Researcher: The target is a cyanobacterial acyl carrier protein, and the starting design is an 81-residue minibinder.

Target: MSEQAKINETVQDIVLDCIQEVTTQGWGRIQIEQGAAANILAGGGYIDSLGLTSLLIAIEQDIEAELGFTMNLTSTITEITPSSTNPLATVGSLTDYIVDCIHNATVCGGV

Starting binder: SRRRRMSEEERMEEKLEKMGAVYSAIAEKYLLKGNEELLASLEANKDDPISRVILELIEEIRDGGGPRYRKLVEEFRRRLQ

Predicted structure:
């Protein structure tokens, strides 16, 4: 398995684990058994605003703990517009967004 | 190279601080005087999923989101005792 595939799998597992945490707390109903295809904001899934905010924060915390990378995902709530691509649509789109953020920080020489 | 795992209490406290920051950012962007047209545009697109989430946050702020948020803080702190 390539380094890229390992990072992708790790990020996706973190996202799914955080979704299970939020669902257990009663703030959403997302079908995590669907893996990357699981809807977050896309039709078929349900998460309220507190659930989504809690999810993104939990993911930030676990990404830093597991991968040592600091990021700000909650800003996507205030920065996404209806005309832009929504990284919060599915587990897969969110995973891809996070992996891209990690890659860009590595390439751009972030602190 | 050392990794430090946050305690459950530290993790919850950081989460609550960041949730408060989200409320502040939403209020600043949509609820200040002079931003009425931006808010109206958001409401016109309420079928869009991210617009729905933002409108829910706005409603929580208007309905005393502080008390609901503070109840969440109290519940987390109680679970850590």
């Amino acid at each position: 398995m390539s380094e890229q595939a390992k990072i992708n799998e790790t990020v996706q597992d973190i996202v799914l684990d955080c979704i299970q945490e939020v669902t257990t707390q009663g703030w959403g109903r997302i079908q995590i058994e669907q893996g990357a295809a699981a809807n977050i904001l896309a039709g078929g899934g349900y998460i309220d605003s507190l659930g989504l905010t809690s999810l993104l924060i939990a993911i930030e915390q676990d990404i830093e703990a597991e991968l040592g990378f600091t990021m700000n995902l909650t800003s996507t709530i205030t920065e996404i517009t209806p005309s832009s691509t929504n990284p919060l649509a599915t587990v897969g789109s969110l995973t891809d967004y996070i992996v891209d953020c990690i890659h860009n920080a590595t390439v751009c020489g972030g602190v | 190279s050392r990794r430090r795992r946050m305690s459950e209490e530290e993790r919850m406290e950081e989460k609550l601080e960041k949730m408060g920051a989200v409320y502040s950012a939403i209020a600043e962007k949509y609820l200040l005087k002079g931003n009425e047209e931006l808010l109206a545009s958001l409401e016109a697109n309420k079928d869009d999923p991210i617009s729905r989430v933002i409108l829910e946050l706005i409603e929580e702020i208007r309905d005393g989101g502080g008390p609901r948020y503070r109840k969440l803080v109290e519940e987390f702190r109680r679970r850590l005792q």

What is the site like?

Modeller: It is mostly helical, mixing hydrophobic target residues such as L50, I57 and I77 with serines, threonines and the acidic E21, E60 and D62. Loops add W27, L41 and D48. Every structure and outcome here is a computed prediction, untested by experiment.

Researcher: The first design mutates the binder from N to I at position 45 in helix 2 and L to F at position 72 in helix 4. The originals touch target P82 and W27, respectively. What's the verdict?

Modeller: Neutral, with predicted binding unchanged. I45 still meets target P82, while F72 has no stable contact, so the touch on W27 seems dispensable. The starting design remains the current lead.

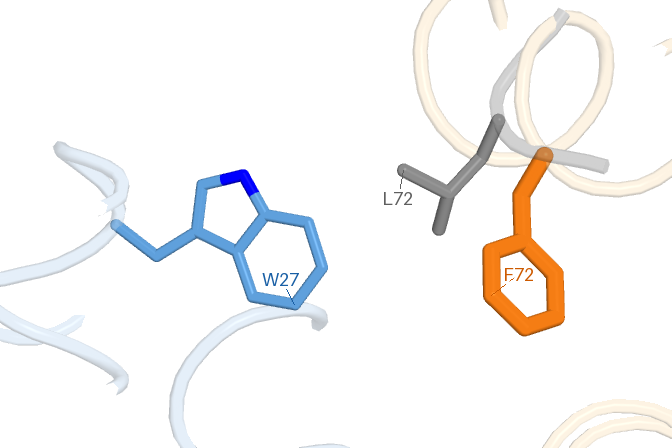
L to F at position 72 beside target W27, with the old side chain gray, the new one orange and target residues blue. Here and below, any dashes link polar atoms that lie close in one sampled model; the text follows the consensus of the predictions, so the two can differ.

Researcher: Binder F76, in helix 4, also rests against target W27. Verdict on F to M at position 76?

Modeller: Neutral in the prediction. Methionine makes no lasting contact, which suggests the aromatic pairing adds little.

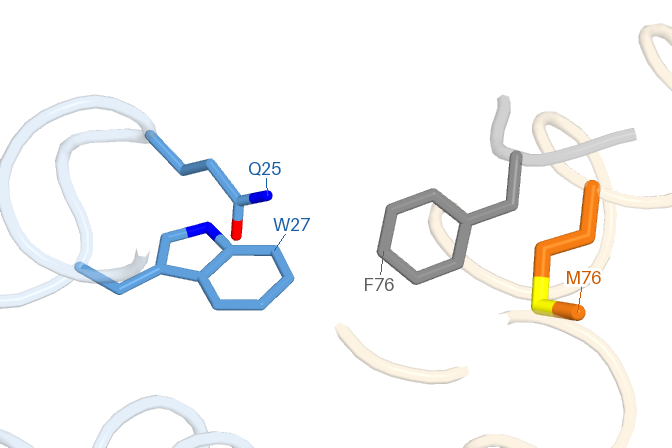
F to M at position 76, with target Q25 and W27.

Researcher: Binder R3, in the opening loop, grazes target A65 and E66, and R68 in helix 4 lies against target L50. Say what R to K at position 3 with R to Y at position 68 does to the interaction.

Modeller: Nothing notable; the modelled interaction holds. K3 has no regular partner, and Y68 spreads over target W27, L50 and S54. That broader contact brings the pair no evident benefit.

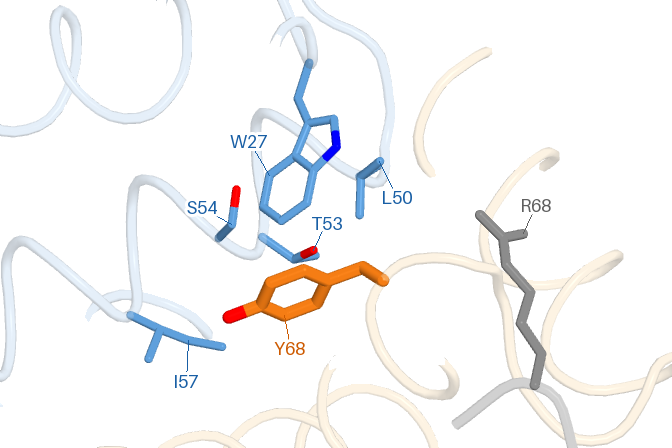
R to Y at position 68 near target W27, L50 and S54, with the old binder overlaid on the new pose.

Researcher: In helix 1, binder R11 forms salt bridges with target E21 and D62 and hydrogen bonds to Q61, which binder E14 also touches. Does R to H at position 11 with E to T at position 14 cost us anything?

Modeller: Yes, predicted binding drops. Both new residues only skim the target, and binder K15 slips off target I57. Histidine is shorter than arginine and mostly uncharged, so the missing salt bridges are a likely cause, though the mutations aren't separated.

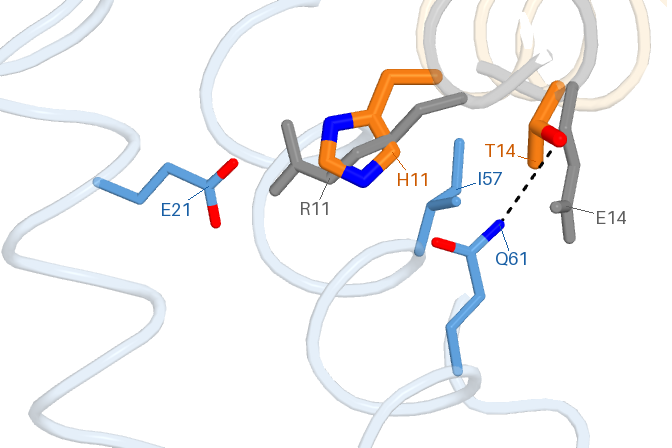
R to H at position 11 and E to T at position 14 near target E21, I57 and Q61, with the old binder overlaid on the new pose.

Researcher: Binder K15, in helix 1, hydrogen bonds to target S54 and leans on I57. Take K to Q at position 15, plus R to Q at position 3, which grazes target A65 and E66. Is that worse than the current lead?

Modeller: No, it is predicted to be equivalent. Q3 brushes target A65, and Q15 keeps I57 without the hydrogen bond, while binder M19 leaves target T53. A long, polar side chain appears adequate at 15 in this design.

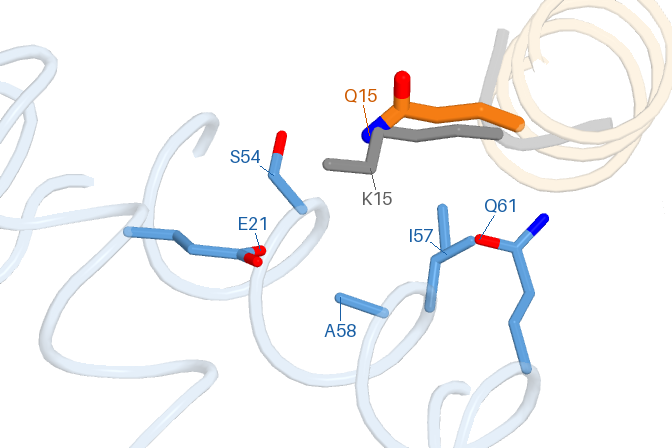
K to Q at position 15, with target E21, S54 and I57.

Researcher: Binder K18, in helix 1, lies along target I57 and pairs with target E60. Explain briefly how K to Y at position 18 changes binding, alongside R to K at position 3 on the fringe.

Modeller: It erodes predicted binding. No reliable pose emerges, so I can't describe new contacts. K3 was tolerated earlier, which casts suspicion on the tyrosine, a bulky group that cannot form the salt bridge.

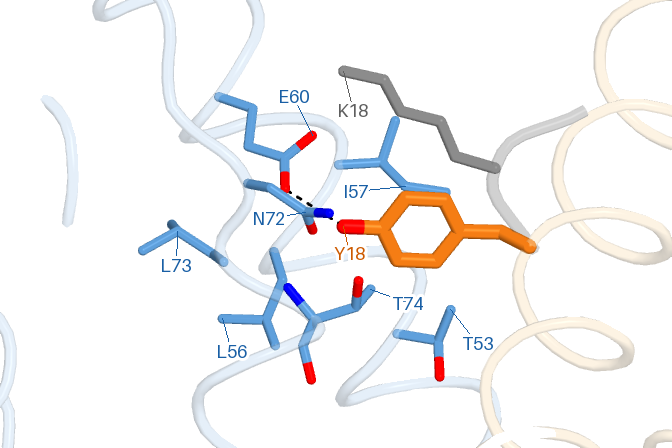
K to Y at position 18, with target T53, I57, E60 and T74.

Researcher: What's the verdict on K to H at position 18, the partner of target E60, with L to N at position 72, beside target W27?

Modeller: Unfavourable, with weaker predicted binding. H18 keeps target I57 but loses the salt bridge. N72 touches target W27 and L50, and binder Y69 also reaches L50. Losing the charge at 18 would fit both this design and the tyrosine one, but neither isolates it.

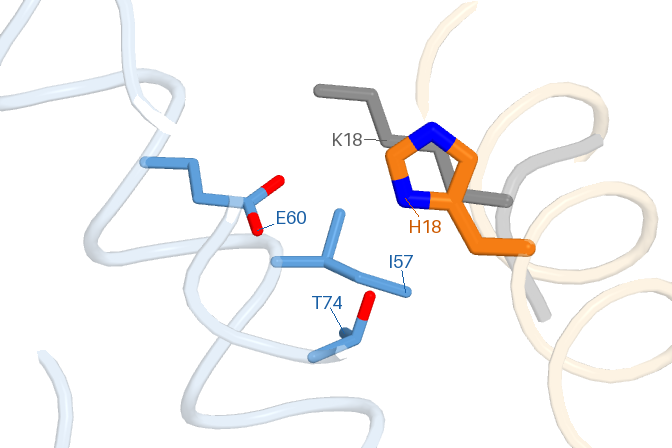
K to H at position 18, with target I57, E60 and T74.

Researcher: Binder K29, in helix 1, hydrogen bonds to the backbone of target T78. Verdict on K to Q at position 29?

Modeller: Neutral, as modelled. Glutamine only just reaches target T78, so that bond is probably a minor contributor.

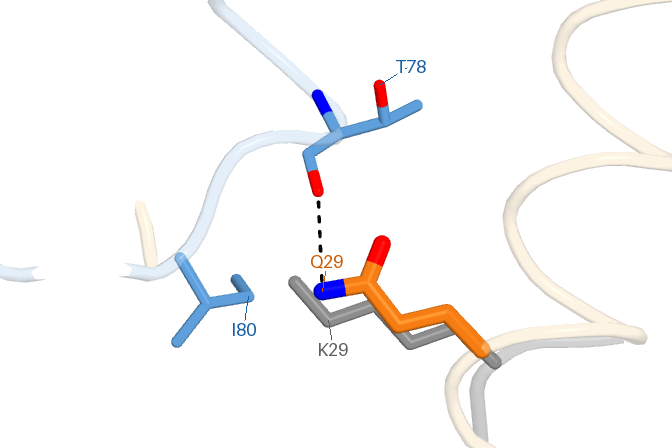
K to Q at position 29, with target T78 and I80.

Researcher: Back to the binder phenylalanine against target W27. Say what F to Q at position 76 does.

Modeller: It tightens the predicted interaction, and this design becomes the current lead. Q76 has no consistent contact with the target. Neither did methionine, which was neutral, so contacts don't explain the gain. A polar residue may simply suit an exposed position.

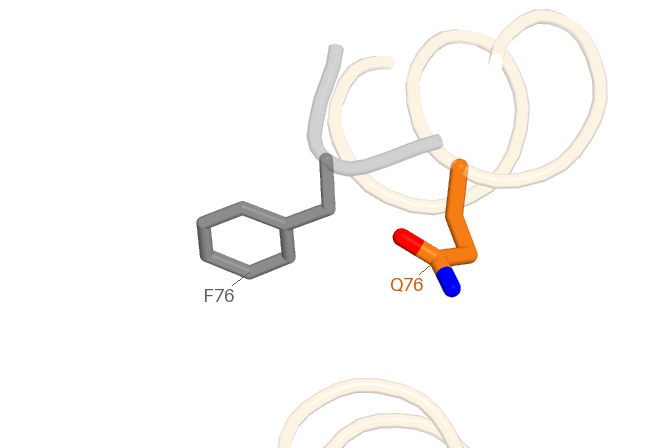
F to Q at position 76, with the old binder overlaid on the new pose and no target residue close enough to draw.

Researcher: Binder I54, in helix 3, sits against target I77, while E74 in helix 4 has no regular partner. Does I to V at position 54 with E to D at position 74 cost us anything?

Modeller: No, it gains predicted binding, and both mutations join Q76 in the current lead. V54 keeps target I77, and D74 stays uninvolved. Binder A25 now meets target T78, binder I50 trades target L41 and I80 for N86 and L88, and binder N45 leaves target P82. The smaller valine may let the helices settle differently, but I can't credit either mutation alone.

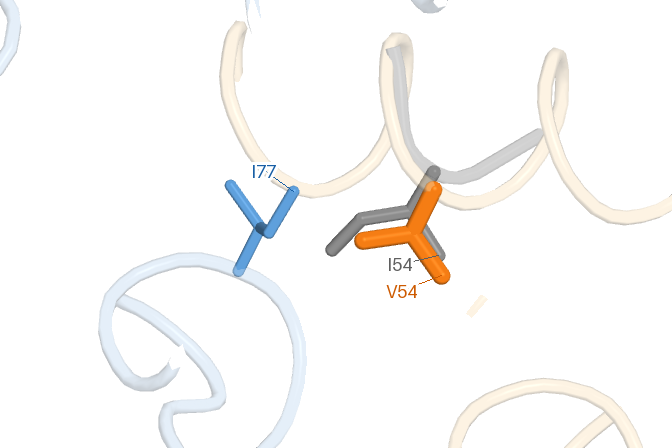
I to V at position 54, with target I77.

Researcher: Binder V53, in helix 3, now nestles among target L41, S49 and L52, and binder R68 touches target L50 and pairs with D48. Is V to A at position 53 with R to V at position 68 worse than the current lead?

Modeller: Yes, it is predicted to be far worse. A53 hardly reaches target S49 and L52, and V68 keeps target L50 but has no charge for D48. An underfilled hydrophobic patch and a lost salt bridge could each contribute.

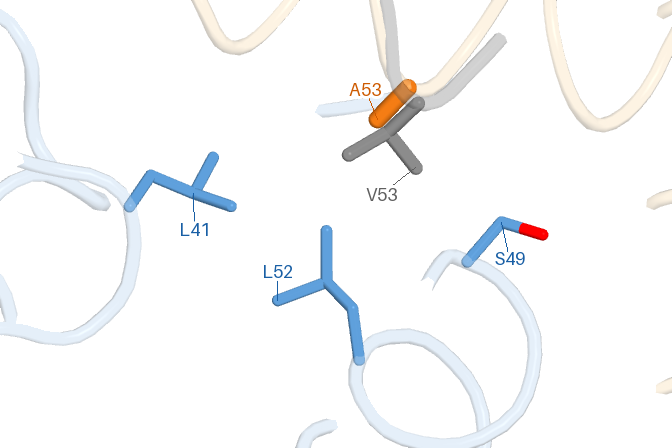
V to A at position 53, with target L41, S49 and L52.

Researcher: Binder R11 still bridges target E21 and D62, with a backbone hydrogen bond involving target Q61. Explain how R to Y at position 11 changes binding.

Modeller: It severely erodes predicted binding. Tyrosine merely rests on target Q61, and although binder E14 gains a hydrogen bond there, binder M19 loses target I57 and other packing shifts. This mutation stands alone and agrees with the histidine design, suggesting that the acidic patch needs a long, positive side chain.

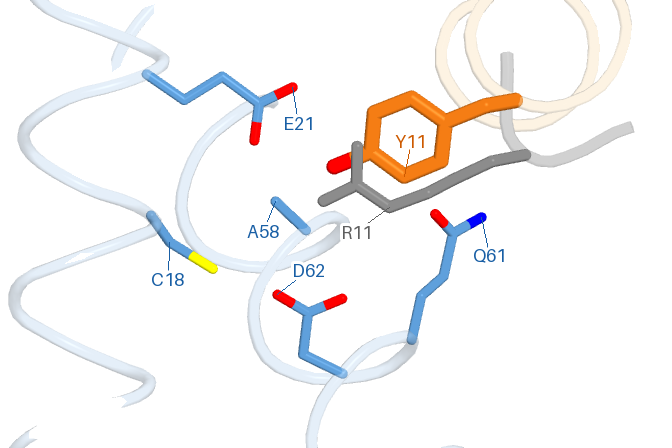
R to Y at position 11, with target E21, Q61 and D62.

Researcher: Binder R5, in the opening loop, has no stable contact, and L57 in helix 3 lies against target S49. What's the verdict on R to L at position 5 with L to E at position 57?

Modeller: Strongly unfavourable, with much weaker predicted binding. L5 makes no lasting contact, while E57 keeps target S49 and adds a hydrogen bond to T53. The contacts don't explain the loss. Burying a carboxylate against an acidic target may cost more than that bond returns, though the mutations aren't separated.

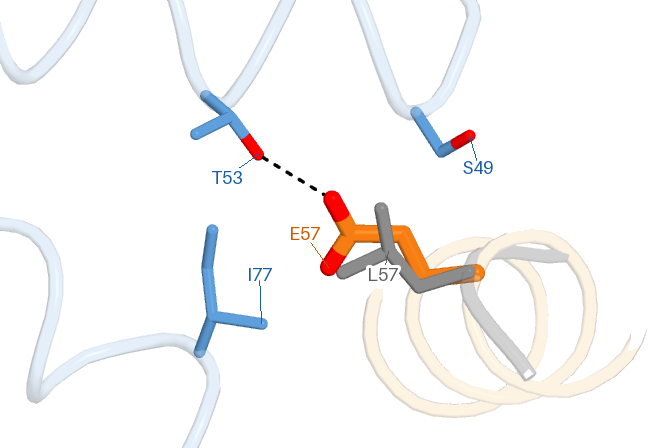
L to E at position 57, with target S49, T53 and I77.

Researcher: In helix 3, binder I50 touches target I77, N86 and L88, and V53 touches target L41, S49 and L52. Verdict on I to L at position 50 with V to I at position 53?

Modeller: Beneficial in the prediction, and the current lead takes both. Binder L50 keeps target I77 and exchanges N86 and L88 for L41 and I80. I53 holds valine's contacts and extends to target D48. Together they probably fill this largely hydrophobic surface better, consistent with the loss in the design carrying A53.

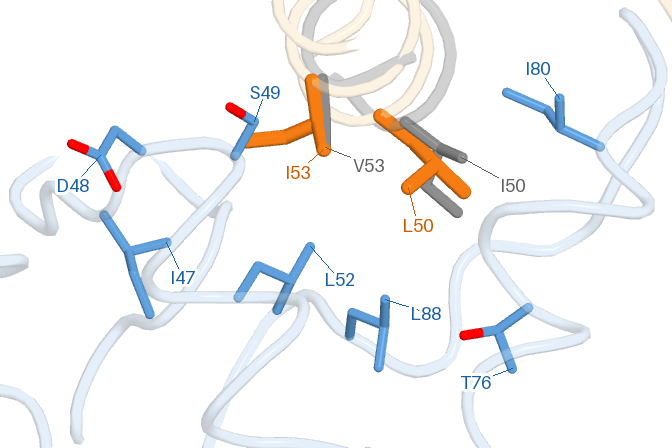
I to L at position 50 and V to I at position 53, with target D48, S49, L52, I80 and L88.

Researcher: Binder R4, in the opening loop, has no regular target partner. Say what R to H at position 4 does.

Modeller: Nothing notable; the predicted interaction holds. Histidine also stays clear of the target, so this position seems to matter little.

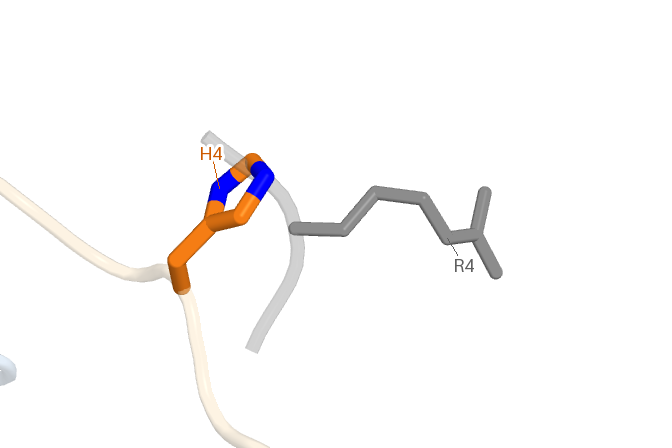
R to H at position 4, with no target residue close enough to draw.

Researcher: In the current lead, binder K15 pairs with target E21 as well as contacting S54 and I57. Does K to I at position 15 cost us anything?

Modeller: Yes, a great deal of predicted binding is lost. Isoleucine only brushes target L50, S54 and I57, without the salt bridge or hydrogen bond. Binder M19 loses target I57, and binder E56 comes near target D48, a like charge. Since glutamine was tolerated in an earlier design, length and polarity may matter as well as charge.

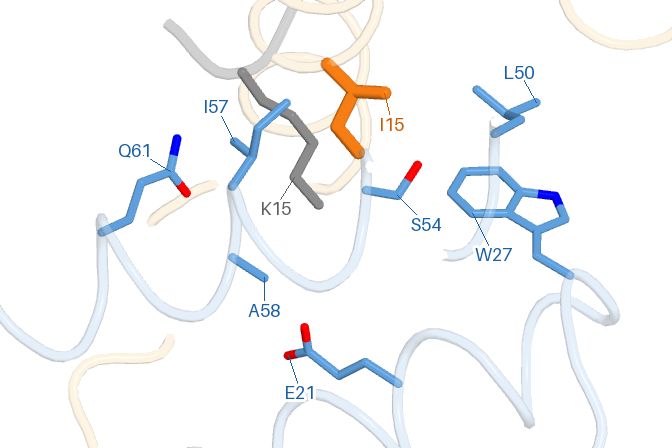
K to I at position 15, with target E21, L50, S54 and I57.

Researcher: Now combine K to I at position 15 with K to R at position 18, where lysine meets target I57 and E60. Is that worse than the current lead?

Modeller: Yes, it is predicted to be worse, though less so than I15 alone. I15 rests on target S54 and I57, still without polar bonds. R18 preserves lysine's contacts and adds a hydrogen bond to target T74, which may offset some damage. Arginine there is untested without I15.

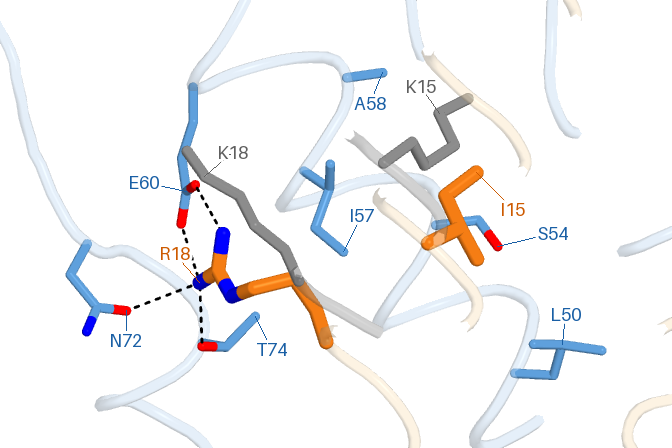
K to I at position 15 and K to R at position 18, with target S54, I57, E60 and T74.

Researcher: Explain how binding changes when K to I at position 15, the partner of target E21, comes with R to P at position 3, which now has no steady contact.

Modeller: Predicted binding erodes sharply. P3 stays off the target, and I15 touches target S54 and I57, but the pose shifts. Binder E14 approaches the similarly charged target E60, and binder M19 and V22 lose target I57 and T53, respectively. Isoleucine at 15 is the likely cause, as it does comparable harm alone.

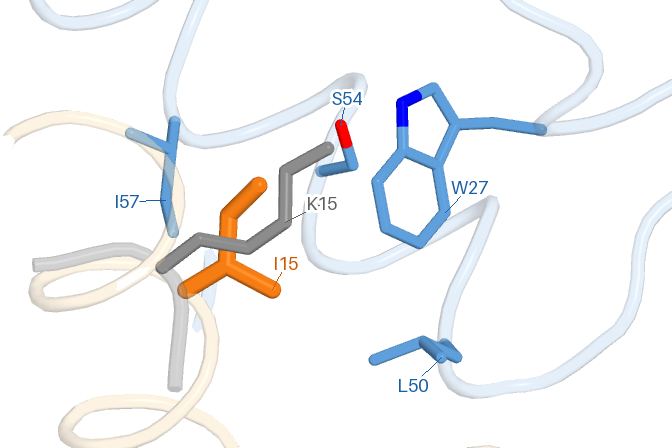
K to I at position 15 near target W27, L50, S54 and I57, with the old binder overlaid on the new pose.

Researcher: The binder's own E60, in helix 3, hydrogen bonds to target S49. What's the verdict on E to F at position 60?

Modeller: Very unfavourable, with far weaker predicted binding. Phenylalanine finds no stable contact, and new packing of binder M19 on target W27 and S54 doesn't compensate. The serine probably needs a hydrogen bond acceptor here, which the ring cannot supply.

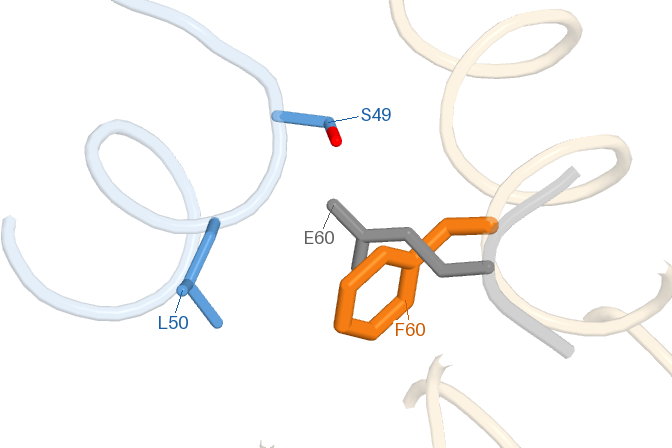
E to F at position 60, with target S49 and L50.

Researcher: Which design comes out best overall?

Modeller: The one carrying I to L at position 50, V to I at 53, I to V at 54, E to D at 74 and F to Q at 76. It is predicted to bind far better than the start, with a confidently modelled interface.

Final binder: SRRRRMSEEERMEEKLEKMGAVYSAIAEKYLLKGNEELLASLEANKDDPLSRIVLELIEEIRDGGGPRYRKLVDEQRRRLQ

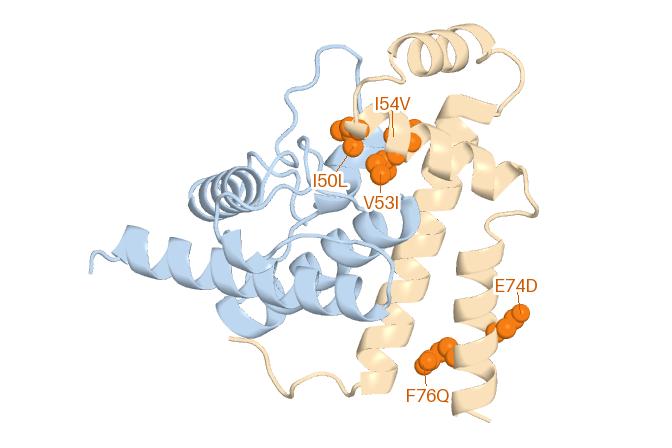
The final complex, with the target pale blue, the binder pale orange and side chains that differ from the start as orange spheres.

Researcher: So what does this target want from a binder?

Modeller: On binder helix 1, the predictions favor long, positive side chains: R11 for target E21 and D62, K15 for target E21 and S54, and K18 for target E60. Binder M19, V22, A25 and I26 pack alongside them.

On helix 3, they favor aliphatic residues at 50, 53 and 54 against target L41, L52, I77 and I80, plus leucine at 57 and a hydrogen-bonding glutamate at 60 beside target S49. On helix 4, binder R68 pairs with target D48, and glutamine is preferred at 76. The opening loop, binder K29 and the contacts with target W27 look more forgiving.

The clearest things to avoid are tyrosine at 11, isoleucine at 15 and phenylalanine at 60, each replacing polar bonds. Paired mutations also caution against losing the charge at 18 or 68, shrinking 53 or putting an acid at 57.